# A helical minibinder against aspartate 1-decarboxylase

A glycine next to a proline was the most distinctive residue of this site on bacterial aspartate 1-decarboxylase. Having no side chain, it left the target's backbone open to close approach by a 76-residue minibinder. All structures and binding effects described here were predicted by computation, not measured.

Target sequence: MFRKVLHSKIHQAVVTEARPDYQGSLTIDANLLDQCGMRAHDAILVANCETGARFETYIFSGDRGSGVIGVNGAAAHLAKPGHRIIIIHWAYLDAKEAESHTPSVLLMNSDNTIREIVHHDLDRV

Starting binder: SEPLTPREIESLFAVTMARLAMFRRKLRQAPPGDEEKRREYRRRMAELIERLTELIEQAGASSPEFRQMLQDFLNQ

In silico complex, binder last:
Amino acid sequence: MFRKVLHSKIHQAVVTEARPDYQGSLTIDANLLDQCGMRAHDAILVANCETGARFETYIFSGDRGSGVIGVNGAAAHLAKPGHRIIIIHWAYLDAKEAESHTPSVLLMNSDNTIREIVHHDLDRV
Amino acid sequence: SEPLTPREIESLFAVTMARLAMFRRKLRQAPPGDEEKRREYRRRMAELIERLTELIEQAGASSPEFRQMLQDFLNQ
């Protein structure tokens, strides 16, 4: 049996651009992707800290070190530049994998640099 | 759309300044002879400076501080 569990999370990143005419996605600075094990085209859940809106999309890789967080396509109506968002990444793990998995959470500074990386015990989810 | 709150303006100013710094680093580190990339980096910097100027105009009481921060950066 596989469980859908938190793999990693980017907590309170600041949206830098919104492009309603682009293909639906969220563009994320590649350095952030590397640090939390997210990859281009992975599915994510996004929660808007300012409005409470939540939506699902997938990842585009953005310029490394740029701090870019871009909301593309129809999702651009659900978050705008300046909004803080939470980016949630899931994994499907079997029982053995789930017992040893420790999700990573990136806590962000207001300039989209990483303030701290914390690890949580998966058994609490 | 609703106007940006003071917190949103501060956050967007900070991240836009960081992006401007990143493109300036790319411009300074660009290989000799790659004029296409250098022109692109200058264009992106100009766009970000324009966005910072617009944020400063919206910043109210914080406008003088934000303007000084941008001026200090550009003088480096």
């Amino acid at each position: 049996m596989f469980r859908k569990v938190l793999h990693s999370k980017i907590h309170q990143a600041v949206v830098t651009e919104a492009r309603p005419d682009y293909q639906g996605s969220l563009t994320i600075d590649a350095n952030l992707l590397d640090q939390c094990g997210m990859r281009a085209h992975d599915a994510i859940l996004v929660a808007n800290c300012e409005t409470g809106a939540r939506f699902e999309t997938y990842i585009f890789s953005g310029d490394r070190g740029s701090g870019v967080i871009g909301v593309n396509g129809a999702a651009a109506h659900l978050a705008k530049p300046g909004h803080r968002i939470i980016i949630i990444h899931w994994a499907y793990l079997d029982a053995k994998e789930a017992e040893s998995h420790t999700p990573s959470v990136l806590l962000m500074n207001s300039d989209n640099t990483i303030r701290e990386i914390v690890h949580h015990d998966l058994d609490r989810v | 759309s609703e106007p940006l709150t003071p917190r949103e303006i501060e956050s967007l100013f900070a991240v836009t300044m960081a992006r401007l710094a990143m493109f300036r680093r790319k411009l300074r580190q660009a290989p000799p002879g790659d004029e296409e990339k250098r022109r692109e980096y200058r264009r992106r910097m100009a766009e970000l400076i324009e966005r910072l100027t617009e944020l400063i105009e919206q910043a109210g009481a914080s406008s003088p501080e934000f303007r000084q921060m941008l001026q200090d950066f550009l003088n480096q």

The binder met the target with helix 1. Its L12 lay against that proline and glycine, P81 and G82, while its E8 sat near the like-charged target E50. Further along, binder V15 touched target T16, D111 and N112, and binder R19 formed a salt bridge with target E17.

## Round 1: S11R

Introducing S11R into the binder raised its predicted affinity for the target. The serine, on helix 1, had only rested against target V14. Arginine kept that contact, formed a salt bridge with target E50 and hydrogen-bonded to the backbone of G82. These gains apparently outweighed the cost of lying against the positively charged target R84. S11R was carried forward.

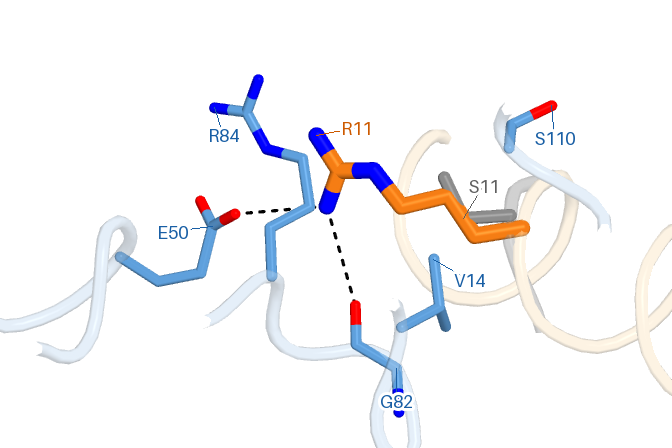
S11R, with the old side chain in gray, the new one in orange, and target V14, E50, G82, R84 and S110 in blue. Here and below, any dashes link polar atoms that lie close in one sampled model; the text goes by what most predictions agree on, which may be fewer bonds.

## Round 2: E8D/R19E

With E8D/R19E, predicted binding went down sharply, and the running best stood. On helix 1, the shorter D8 still touched target G82 but lost the hydrogen bond to H83. Reversing the charge at binder position 19 removed the salt bridge to target E17, a hydrogen bond to the S66 backbone and contact with V68. Either mutation could have done much of the damage.

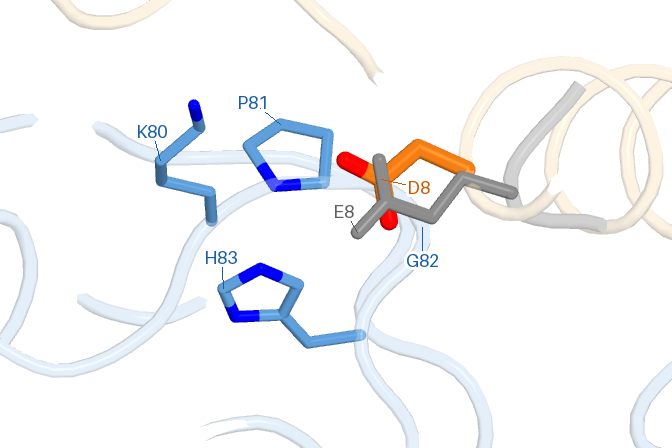
E8D beside target K80, P81, G82 and H83.

## Round 3: E8T

The predicted outcome for E8T, compared with the running best, was a loss. Like aspartate, threonine stayed against target G82 but gave up H83, suggesting that position 8 needed a longer side chain to reach a polar partner. Binder E2 also lost its backbone hydrogen bond to target K80. Although binder R51 gained a salt bridge to target E17, the mutation was dropped.

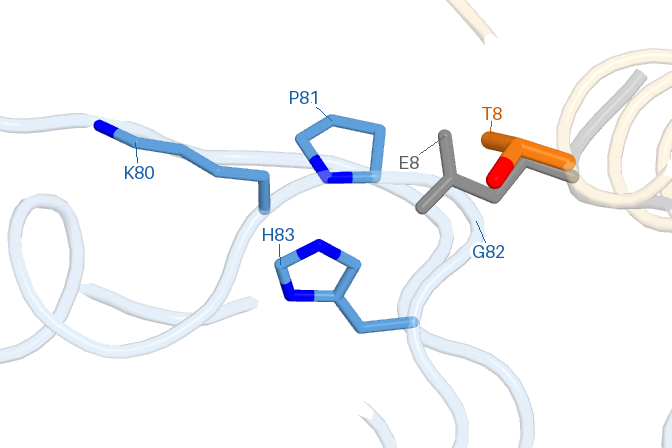
E8T beside target K80, P81, G82 and H83.

## Round 4: V15A

If I had to sum up the prediction for V15A in a word, it would be worse. In the middle of helix 1, valine had touched target T16, D111 and N112, whereas alanine reached only D111. New contacts from binder L12 to target T16 and from binder R51 to target E17 seemingly did not compensate in this design, so valine stayed.

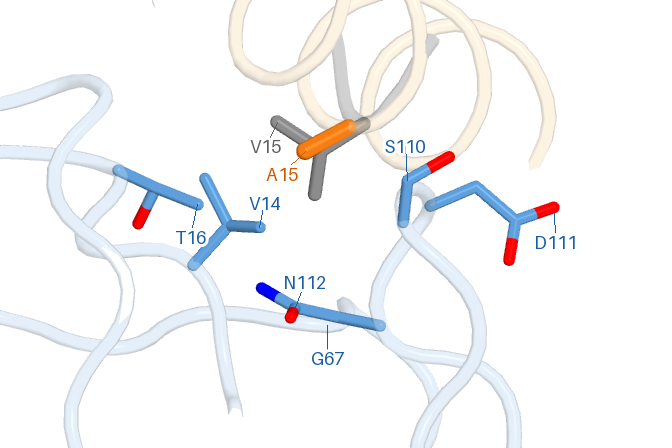
V15A among target V14, T16, G67, S110, D111 and N112.

## Round 5: R51H

Introducing R51H lowered the binder's predicted affinity, and it was not kept. The arginine, on helix 2, had only grazed target T16 and E17, and histidine made no lasting contact. Such faint contacts explain little, although losing a positive charge near the acidic E17 may have mattered.

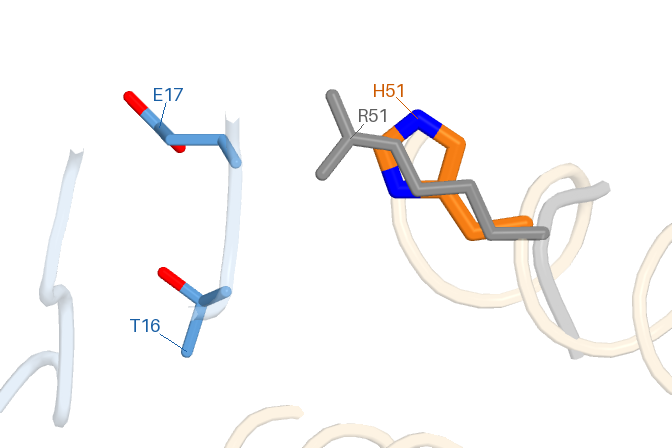
R51H near target T16 and E17.

## Round 6: R11G/F23L

What happened with R11G/F23L was that computed binding fell steeply. The binder could no longer be placed reliably on the target, and the pair was discarded. Both positions lay on helix 1, where F23 had merely brushed target D63 but R11 had engaged target V14, E50, G82 and R84. Glycine removes that reach and tends to destabilize helices, making R11G the likelier cause, though it was not tested alone.

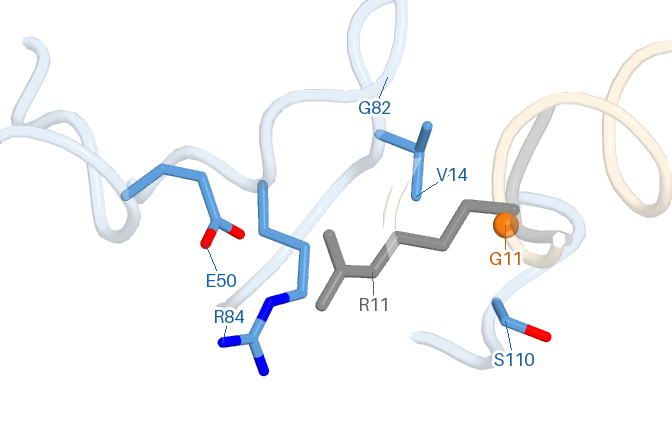
R11G with target V14, E50, G82, R84 and S110.

## Round 7: M22H

For M22H, set against the running best, the predicted outcome was a gain. Methionine, late in helix 1, had simply leaned on target S66. Histidine lay against both G65 and S66 and hydrogen-bonded to target D63 and the G65 backbone. A polar ring plausibly suited this polar loop better, even though binder R44 lost its salt bridge to D63. M22H joined S11R in the running best.

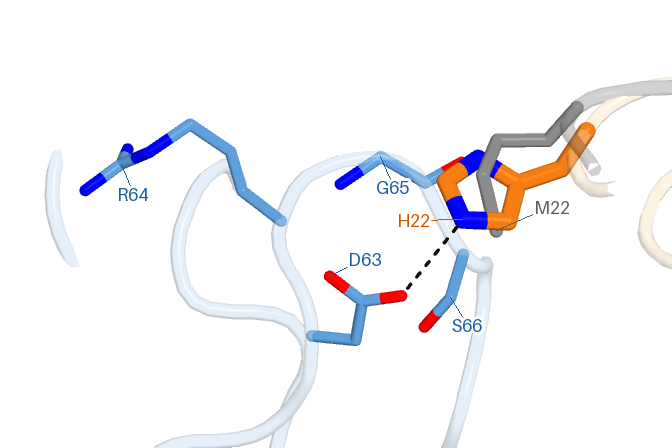
M22H beside target D63, R64, G65 and S66.

## Round 8: E8Q

In a word, the prediction for E8Q was neutral. Glutamine stayed against target G82 and exchanged the hydrogen bond to H83 for one to E50, to which an amide can donate. Binder R19 gained contacts with target S66 and V68, but binder R11 lost its hydrogen bond to G82 and binder A14 left target D111. These changes may have cancelled out, and E8 remained.

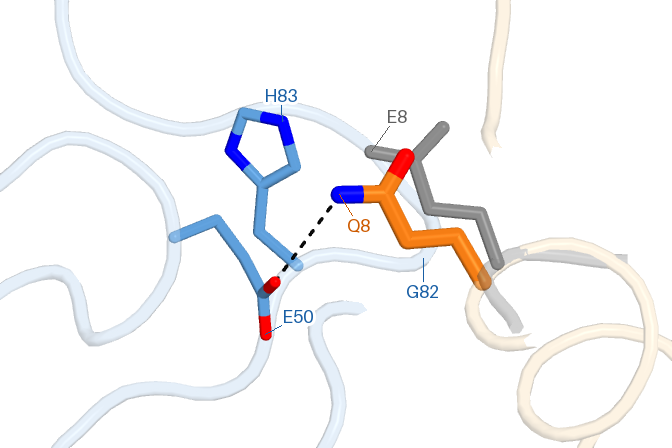
E8Q with target E50, G82 and H83.

## Round 9: S63G

Introducing S63G into the binder left its predicted affinity about the same. This position lay on helix 3, where neither serine nor glycine made a persistent contact with the target, which probably explains the indifference. The running best was unchanged.

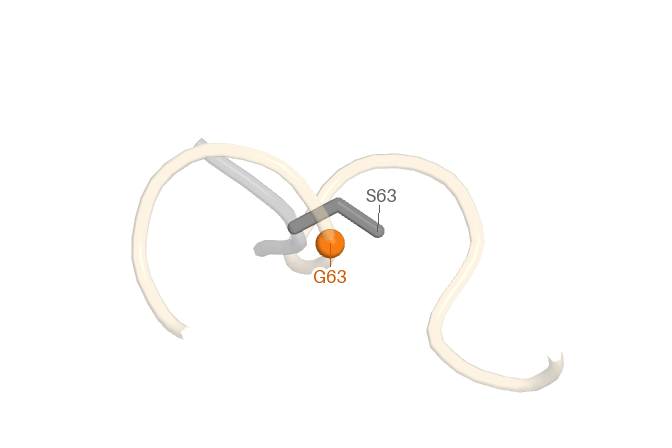
S63G, with no target residue close enough to be drawn.

## Round 10: L12Q/R25A

With L12Q/R25A, modelled binding went far down, and neither mutation was kept. On helix 1, leucine had covered target P81 and G82. Glutamine still touched P81 and hydrogen-bonded to the G82 backbone, while R25A removed a glancing contact with target G65. The new hydrogen bond may have been poor payment for losing a nonpolar contact, but the two mutations were not separated.

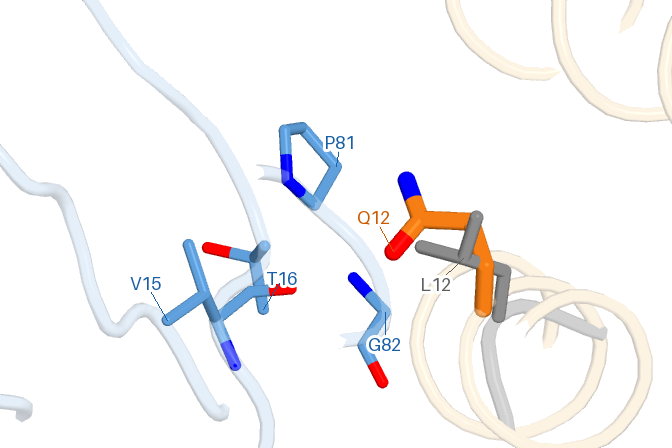
L12Q with target V15, T16, P81 and G82.

## Round 11: L12I

The computed outcome for L12I, relative to the running best, was a large loss. Isoleucine touched target P81 and G82 just as leucine had, so the contacts alone do not explain it. Isoleucine branches closer to the backbone, which may have spoiled the fit or strained helix 1. Leucine was retained.

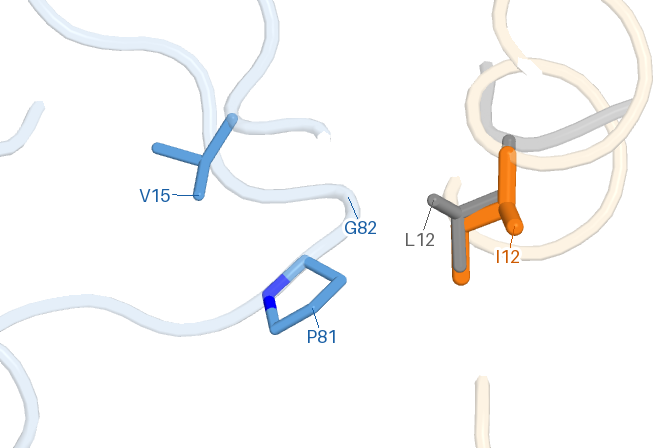
L12I with target V15, P81 and G82.

## Round 12: F23M

My one word for the predicted effect of F23M would be neutral. Phenylalanine had only skimmed target D63, and methionine found no regular partner on the target. This helix 1 position seemed peripheral, which also fits the suspicion that R11G drove the loss in round 6. F23 stayed.

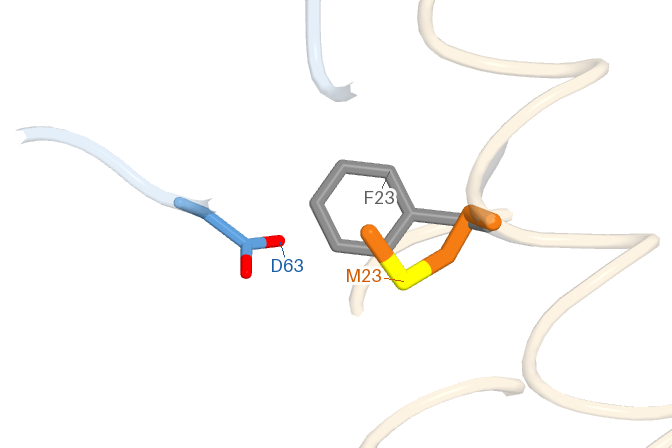
F23M near target D63.

## Round 13: A18V

Introducing A18V raised the binder's expected affinity. Alanine, on helix 1, had scarcely reached target D111, whereas valine sat against it. The extra bulk probably filled a small gap, since even a charged residue offers carbon atoms to rest on. Binder H22 lost its hydrogen bond to the target G65 backbone, but A18V was carried forward with S11R and M22H.

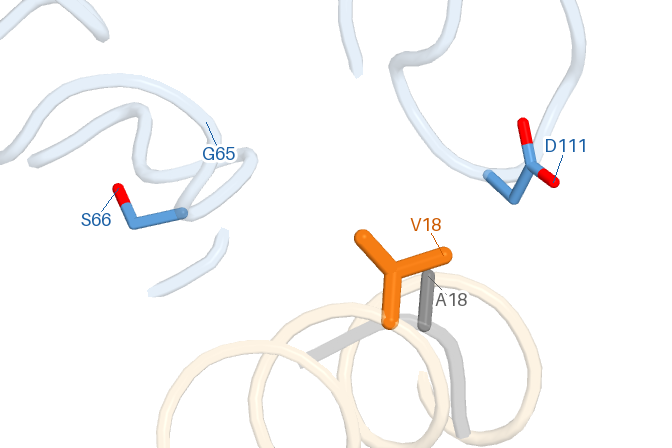
A18V with target G65, S66 and D111.

## Round 14: P3V/R11K

What happened with P3V/R11K was that predicted binding dropped heavily, leaving no trustworthy bound arrangement. Binder P3, in the loop before helix 1, had held no stable target contact. Lysine kept the charge at position 11 but lacked the broad guanidinium group of arginine, which had engaged both target E50 and the G82 backbone. Charge alone may have been insufficient, although an effect of P3V cannot be excluded. Both were dropped.

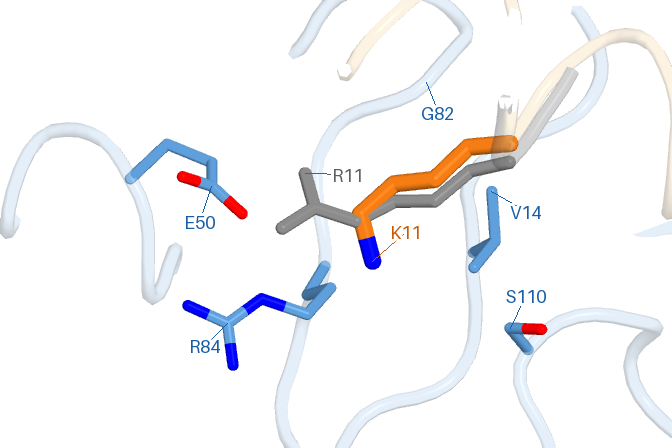
R11K with target V14, E50, G82, R84 and S110.

## Round 15: E8Q/V15A

The predicted outcome for E8Q/V15A, with the running best as the comparison, was a gain, and both were kept. Binder Q8 again traded target H83 for E50, and R11 again lost its hydrogen bond to target G82. Binder A15 gave up target V14 and T16 but this time held N112 as well as D111. Binder E2 gained a backbone hydrogen bond to target K80, and binder R19 reached target G67.

Separately, E8Q had been neutral and V15A unfavorable, but both were tried before A18V. Perhaps valine one helical turn away made a smaller residue at position 15 acceptable, or perhaps the two mutations helped each other. Neither can take the credit alone.

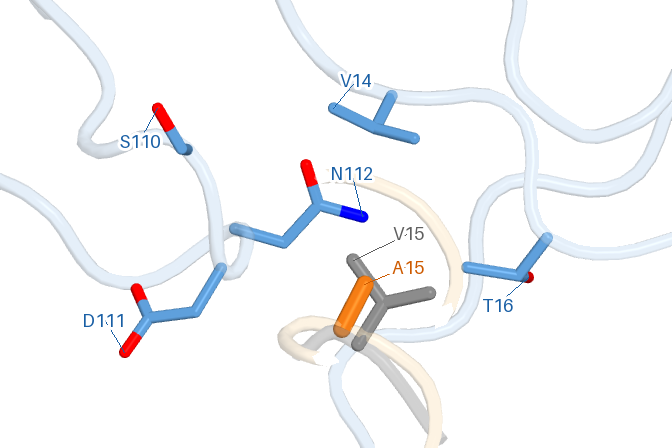
V15A among target V14, T16, S110, D111 and N112.

## Round 16: P3A

Summed up in a word, P3A was predicted to be neutral. The loop proline had made only fleeting contact with target K80, and alanine made no consistent contact, so there was presumably little to lose. The running best stood.

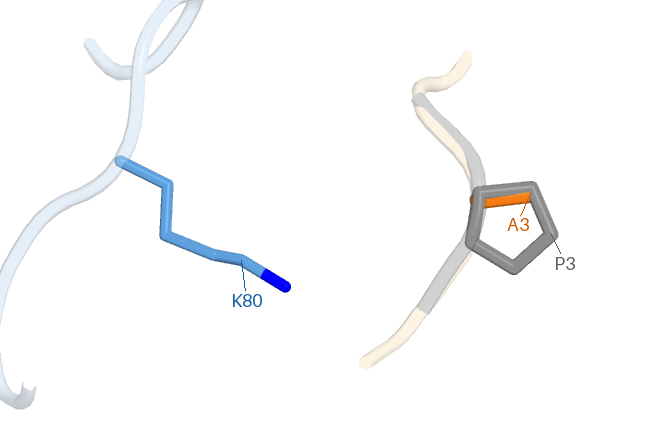
P3A near target K80.

## The final design: E8Q/S11R/V15A/A18V/M22H

The overall best was the design from round 15. It was predicted to bind far better than the starting binder, and its interface was modelled with confidence.

Final binder: SEPLTPRQIERLFAATMVRLAHFRRKLRQAPPGDEEKRREYRRRMAELIERLTELIEQAGASSPEFRQMLQDFLNQ

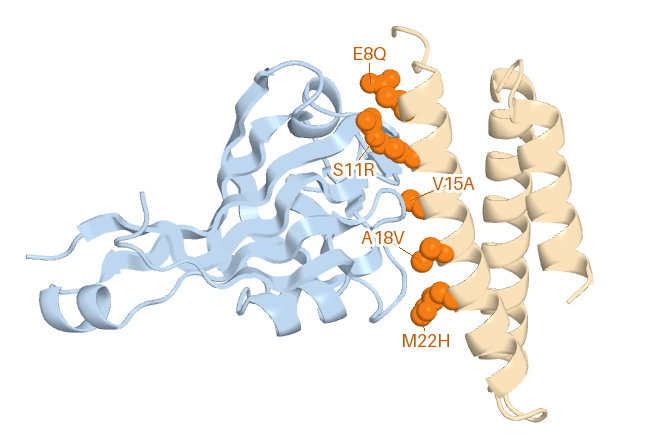
The whole final complex, with the target in pale blue, the binder in pale orange and the side chains that differ from the start as orange spheres.

## What this target wants from a binder

The predictions favored an interface carried by helix 1, with long polar side chains flanking a compact nonpolar middle. At one end, they favored arginine at binder position 11, paired with target E50. Position 8 did best with glutamate or glutamine, long enough to hydrogen-bond to target H83 or E50. At the other end, binder R19 bridged to target E17 and bonded to the S66 backbone, while histidine at position 22 engaged target D63 and G65.

In the middle, shape appeared to matter. The predictions favored leucine at binder position 12, over target P81 and G82, and valine at position 18, against target D111 and T113. Alanine at position 15 was favored only in the design that also carried Q8, V18 and H22, so a rejected mutation can deserve another try once its neighbors change.

The predictions argued against shortening binder position 8, putting isoleucine at 12 or replacing R51 with histidine. Every paired change that removed R11, L12 or R19 from the binder was also predicted to bind far worse, making those the side chains to preserve first.